The target is an ester cyclase from Oceanospirillaceae.

Target sequence: MTEDNKKLVEQFIYHAWGKGRYHLVRQMIARDFLYHACQSMATNGIDVLIDEIDTLRKALGDFDLVIEDILGEGDRVISVMTLCGTFNKSVFGISPNQKAIGITCAITWQLQRGRVRHMNVMIDMANIQRQLAAA

Starting minibinder sequence: GSMRVLFKLLQITAKRIDTDPDKLDEIEKEAEDIYREMEKEMAAADDDDPDAEEDKKIFEEAKKLLEEAQKKIAEKKKEQNN

Here is the predicted structure of the unmutated complex.
Amino acid sequence: MTEDNKKLVEQFIYHAWGKGRYHLVRQMIARDFLYHACQSMATNGIDVLIDEIDTLRKALGDFDLVIEDILGEGDRVISVMTLCGTFNKSVFGISPNQKAIGITCAITWQLQRGRVRHMNVMIDMANIQRQLAAA
Amino acid sequence: GSMRVLFKLLQITAKRIDTDPDKLDEIEKEAEDIYREMEKEMAAADDDDPDAEEDKKIFEEAKKLLEEAQKKIAEKKKEQNN
């Protein structure tokens, strides 16, 4: 159960961020799926999540990711990953610098009956600013 | 950042040698800066860390990657003079 949930989250991450296979991502969510974006109090649906992922994937050239950790307990999972690429297009209101950047995010997940029901995505903005200051 | 992340950033930077040949000096400096950050992470590492063995392997791979990148940059600069 918990190991199956962690594998589901890993698969979701690779389809969504890793490969941009959004049709598969839509098949992995619960009917009542809700998504909380970083820095937003509003709840959103799958279309908003996919749009945000697609925008980020296009902003970072040579896009790739590193899953740093996946931990699970019951129907909940926490993942930490860093999204990597060449910073080519504006994102988060920040101007691009054409250098390699890593964007670290933590995601809390709630799964139900083998599907993702809730997601909360948090982005490490302080780390982004530190990388830009070093440039 | 973790050694795995820094290594990924080094790989991404090295790929730009082929895609941004007008920026070879900048690419080399960025690659060297990433490697220097990896050196700092290795120096700060606790030998009891369960990731220590993997991090050592990654660091050795990073050294090879940096050396290969520096060679490739030198070759590209010679080609640009021809």

All structures and binding outcomes here are computed predictions, not measurements.

Binder T19 in helix 1 and P21 in the following loop make no steady contact with the target. Is binding tighter, looser or the same with T19H/P21L?

Prediction: Much looser. The variant cannot be placed reliably on the target. One or both substitutions may disturb the turn out of helix 1, and the starting design remains the current lead.

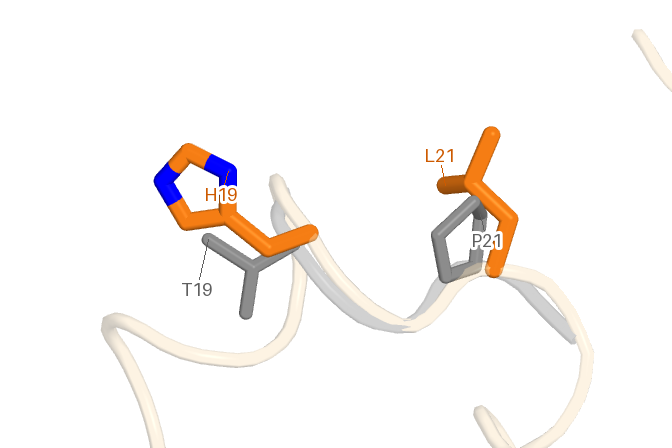
T19H/P21L is laid onto the earlier pose, with old side chains gray and new ones orange; target residues, blue in other close-ups, are too distant to draw. Each close-up shows one of several predicted models, with close polar atoms joined by dashes; the text counts only contacts that most of the models share.

Binder K8 lies against target D64 and C84 and forms a salt bridge with D64, while binder L9 rests on target C84, A100 and I101. Does K8V/L9Q impair binding?

Prediction: Yes, severely. No dependable bound arrangement emerges. Removing a charge pair and making a hydrophobic contact polar could each do harm, but this variant does not separate them.

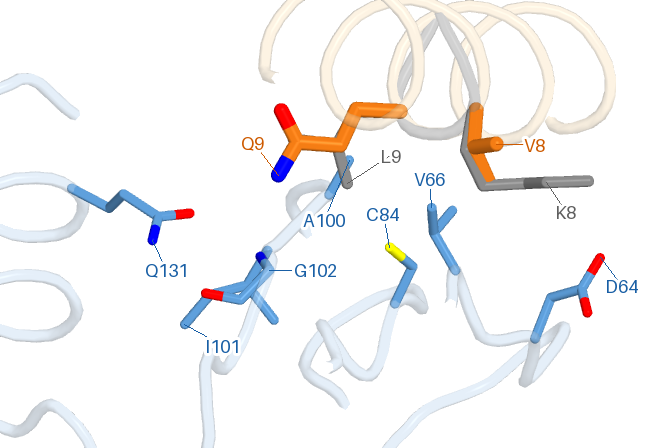
K8V/L9Q is laid onto the earlier pose beside target D64, V66, C84, A100 and I101.

Binder R4 leans on target V66 and hydrogen-bonds to the backbone of I67, while binder T13 only grazes target A100. What is the expected outcome of R4K/T13P?

Prediction: Probably greatly diminished binding. The binder's position becomes uncertain. Proline may disrupt helix 1, and lysine has fewer hydrogen-bond donors than arginine, so either could contribute.

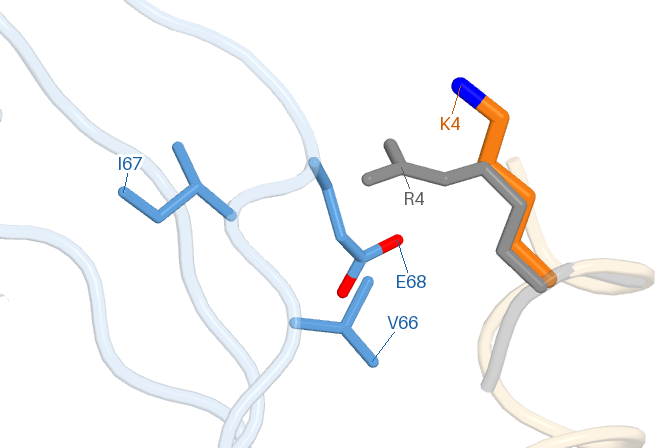
R4K is laid onto the earlier pose near target V66, I67 and E68.

Would R4F, replacing the same arginine at target V66 and I67, likely compromise the binder's hold?

Prediction: Yes, it likely would. Phenylalanine still meets V66, but the hydrogen bond to I67 disappears. Binder V5 also loses contact with target E68, and binder K8 with target C84, while binder E26 gains a salt bridge to target K99. Packing alone seems an inadequate replacement for arginine's hydrogen bonding.

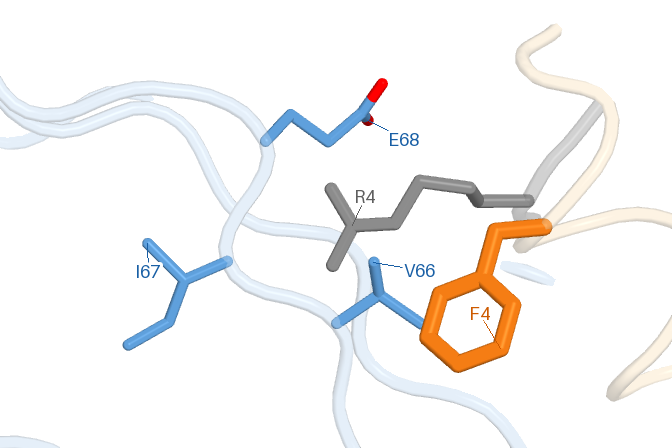
R4F is shown with target V66, I67 and E68.

Binder E30, in helix 2, sits against target K99 and hydrogen-bonds to the backbone of A100. Does E30T make binding tighter, looser or the same?

Prediction: Looser. Threonine makes no lasting target contact, probably because it is too short to reach. Binder E26 gains packing and a salt bridge with target K99, which apparently do not make up the loss.

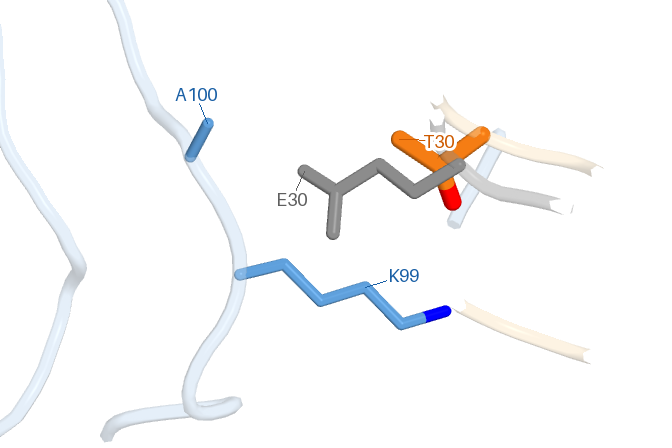
E30T is shown with target K99 and A100.

Neither G1 at the binder's N terminus nor Q70 in its third helix touches the target steadily. Does G1L/Q70K impair binding?

Prediction: No, it improves binding, and this variant becomes the current lead. Binder L1 brushes target T82, G102, T104, N127 and Q131, while binder K70 makes no steady contact and binder V5 loses its contact with target E68. Leucine may help by covering more target surface, but its touch is light and neither substitution is tested alone.

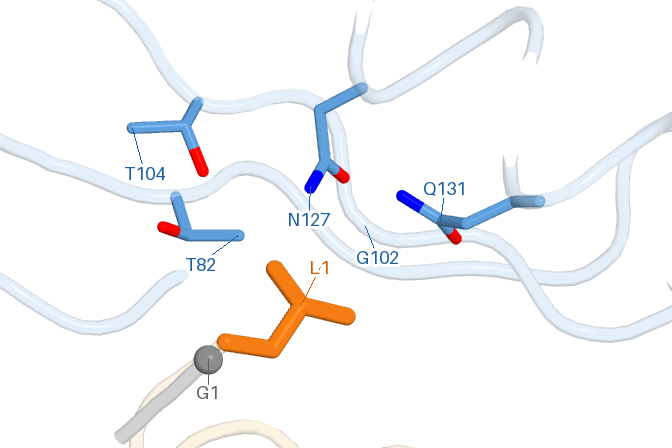
G1L is shown with target T82, G102, T104, N127 and Q131.

Binder L9, in helix 1, nestles against target C84, A100 and I101. What is the expected outcome of L9Q alone?

Prediction: Probably much weaker binding. Glutamine keeps only the A100 contact, and the salt bridge from binder K15 to target D62 is lost. A polar amide is likely a poor match for this nonpolar patch.

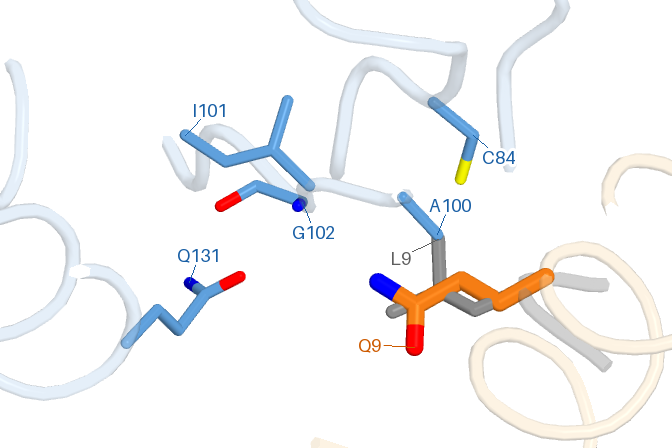
L9Q is shown with target C84, A100, I101, G102 and Q131.

Binder E60, in helix 3, has no regular partner on the target. Would E60A likely compromise the hold?

Prediction: Unlikely; the hold probably stays about the same. Alanine also stays clear of the target and generally suits a helix. The substitution is not carried forward.

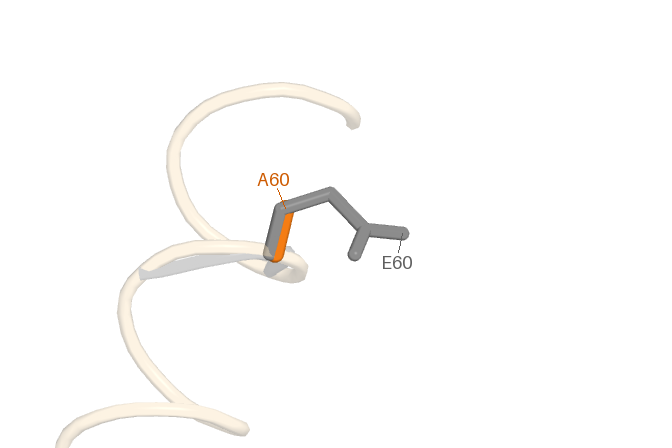
E60A is shown with no target residue close enough to draw.

Binder L1 lightly touches the target around T82 and Q131, and binder L9 sits on target C84, A100 and I101. What is the verdict on L1I/L9Q: tighter, looser or the same?

Prediction: Much looser. Binder I1 has no steady contact, and Q9 reaches only target A100. Binder R16 loses its hydrogen bond to the backbone of target Q98, though binder R4 gains one to that of target E68. L9Q alone causes a large predicted loss, so the effect of L1I is unclear.

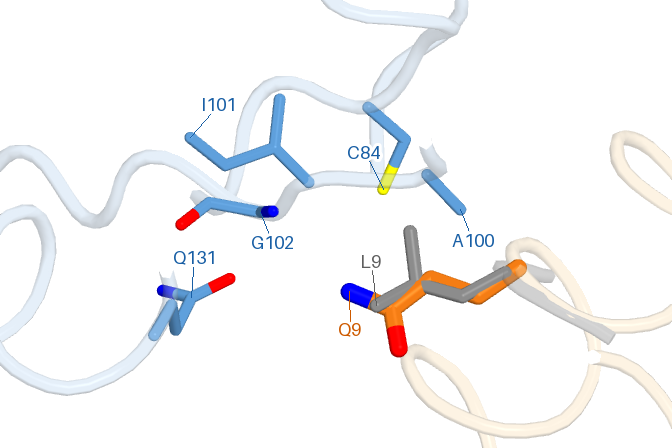
L9Q from this pair is shown with target C84, A100, I101, G102 and Q131.

Binder K57, in helix 3, lies outside the interface. Does K57R impair binding?

Prediction: No; binding is left essentially intact. Arginine keeps the positive charge and adds no target contact, which probably explains the tolerance. The current lead is unchanged.

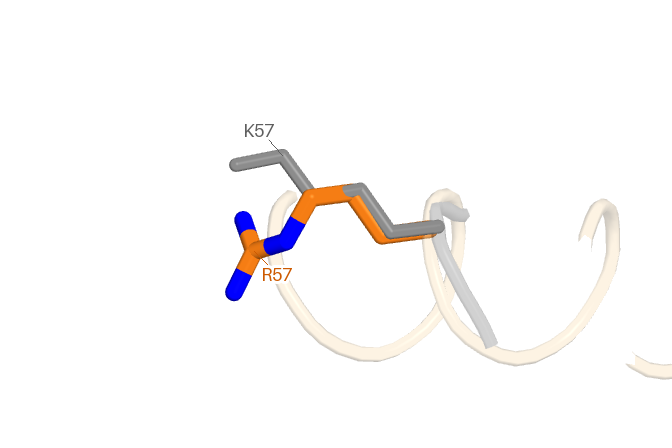
K57R is shown with no target residue nearby.

Binder D48 sits in a loop without steady target contact. What is the expected outcome of D48K?

Prediction: Probably unchanged binding. Lysine finds no partner on the target either and is not kept. The salt bridge between binder K15 and target D62 disappears, suggesting that this pair matters little.

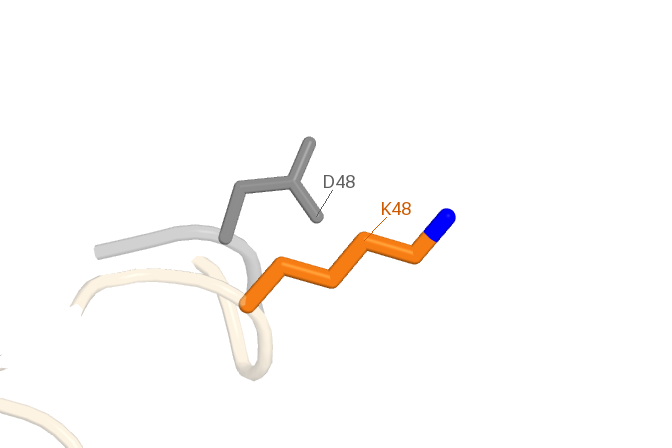
D48K is shown with no target residue in drawing range.

Binder E41 in helix 2 and D49 in the next loop are both off the interface. Would E41L/D49G likely compromise the hold?

Prediction: Unlikely; the hold probably stays much as it is. Neither new residue engages the target, and the pair is not adopted.

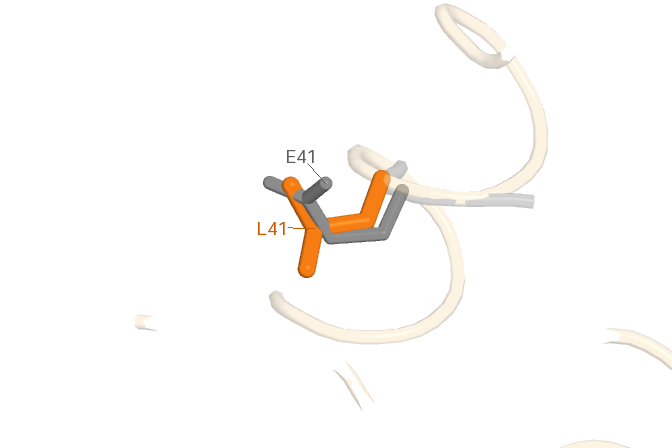
E41L is shown with no target residue close enough to draw.

Binder V5, in helix 1, fits against target V66 and T82. Is binding tighter, looser or the same with V5Y?

Prediction: Much looser. The variant has no reliable position on the target. Tyrosine is probably too bulky for a spot where the helix lies close to the target's strands.

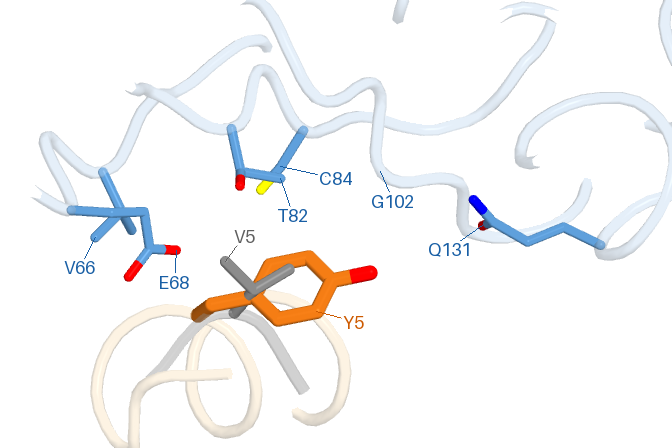
V5Y is laid onto the earlier pose among target V66, E68, T82 and C84.

Does L9V, replacing the binder leucine that meets target C84, A100 and I101, impair binding?

Prediction: Yes, greatly. Valine retains only the A100 contact. Binder R16 and E30 lose their hydrogen bonds to the target backbone, and binder K15 loses its salt bridge. Since both valine and glutamine fare badly, the site seems to need leucine's reach and shape, with hydrophobicity alone not enough.

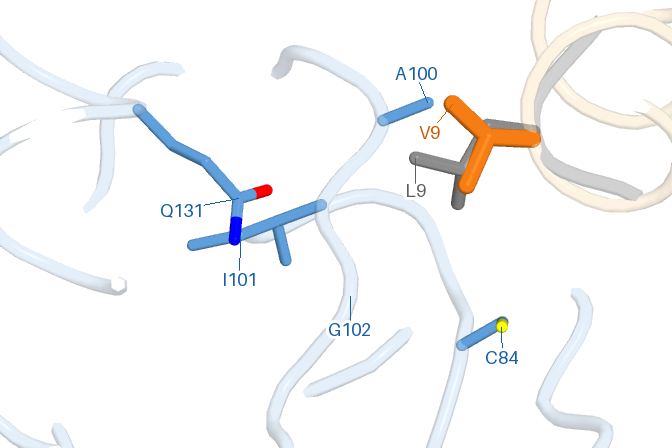
L9V is shown with target C84, A100, I101, G102 and Q131.

Binder E30 contacts target K99 and hydrogen-bonds to the backbone of A100. What is the expected outcome of E30Y?

Prediction: Probably diminished binding. Tyrosine also hydrogen-bonds to that backbone and lies against target K99, A100 and A135. Binder I12 and E26 gain contacts with target A100 and K99, respectively. These contacts do not explain the decline, though both tyrosine and threonine remove a negative charge that may be useful near K99.

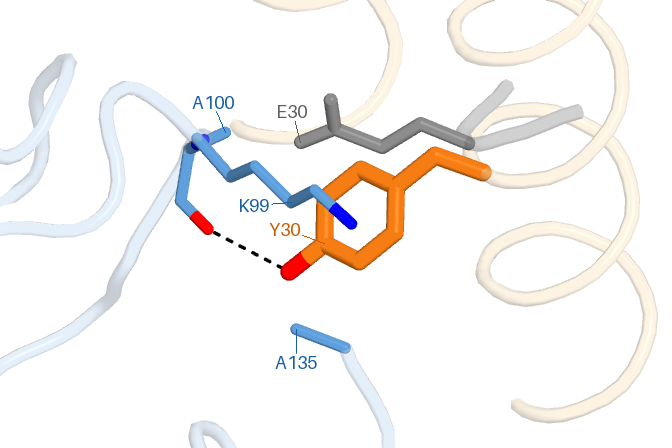
E30Y is shown with target K99, A100 and A135.

Binder L1 skims target T82, G102, T104, N127 and Q131, and binder S2 hydrogen-bonds to target E68. Would L1H/S2V likely compromise the hold?

Prediction: Yes, likely by a large margin. Histidine only grazes E68, and valine makes no steady contact. Losing the leucine's light contacts, the serine's hydroxyl or both could be responsible.

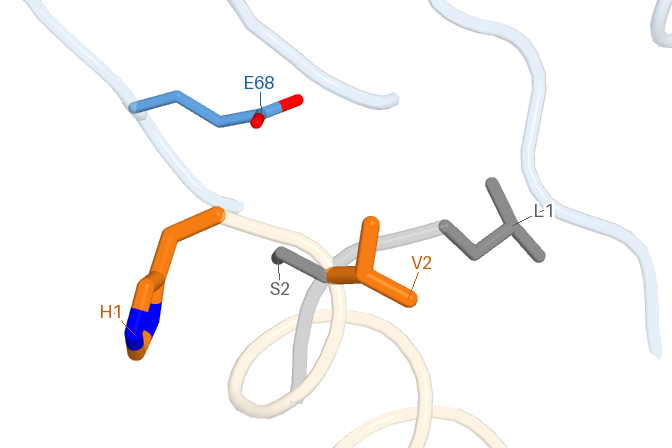
L1H/S2V is shown near target E68, with the old binder laid onto the new pose.

Binder T13, in helix 1, just brushes target A100. What is the verdict on T13A: tighter, looser or the same?

Prediction: Tighter, and this variant becomes the current lead. Alanine makes no steady target contact, but binder R16 now rests on target T86 and hydrogen-bonds to it, while binder K15 loses its salt bridge to target D62. The benefit may be indirect: alanine favors a helix more than threonine does, and its small size may let R16 settle closer.

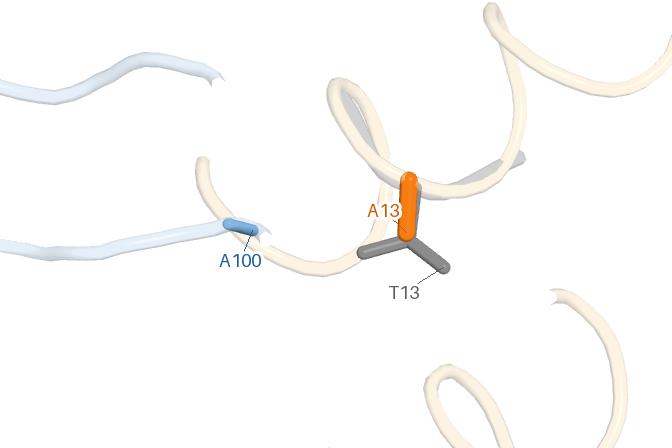
T13A is shown with target A100.

Binder D47 is a loop residue with no lasting target contact. Does D47P impair binding?

Prediction: No; binding stays about the same. Proline makes no target contact either, and the loop appears to tolerate its rigidity. The substitution is not kept.

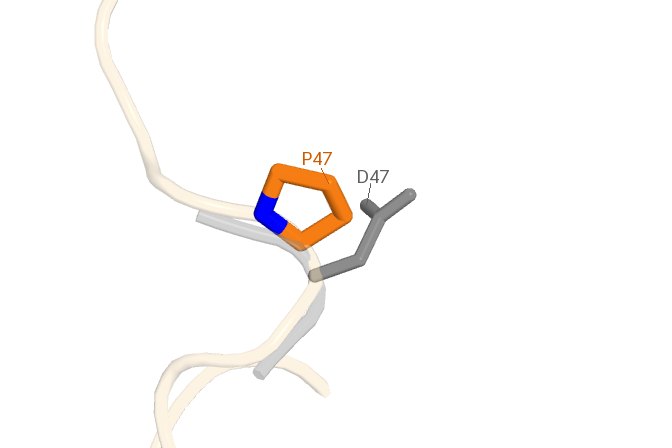
D47P is shown with no target residue nearby.

The best design overall carries G1L/T13A/Q70K. It is predicted to bind far better than the starting design, and its interface is modelled with confidence.

Final sequence: LSMRVLFKLLQIAAKRIDTDPDKLDEIEKEAEDIYREMEKEMAAADDDDPDAEEDKKIFEEAKKLLEEAKKKIAEKKKEQNN

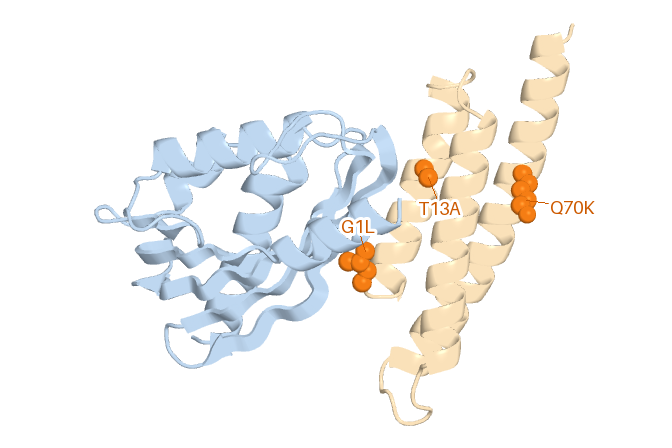
The final complex shows the target in pale blue and the binder in pale orange, with the G1L/T13A/Q70K side chains as orange spheres.

The predictions favor a binder that lays helix 1 across the target's strands with closely fitted nonpolar side chains. These are a compact V5 against target V66 and T82, L9 on target C84, A100 and I101, and I12 against target C84 and G85.

Around them, the predictions favor polar side chains that can reach their partners. Binder R4 hydrogen-bonds to the backbone of target I67 and E68, and binder R16 to target T86 and the backbone of Q98. Binder E30 reaches from helix 2 to target K99 and the backbone of A100. Binder K8 pairs with target D64 and binder S2 with target E68, although neither is tested alone. Alanine is preferred to threonine at binder position 13, and L1 is favored together with K70.

The changes to avoid, by these predictions, are a bulky ring at binder position 5, a shorter or polar residue at 9, phenylalanine at 4, and threonine or tyrosine at 30. Paired substitutions also urge caution with proline inside helix 1, with changes around the turn that follows it, and with replacing L1 and S2. The substitutions tried at binder positions 41, 47, 48, 49, 57 and 60 leave predicted binding about the same.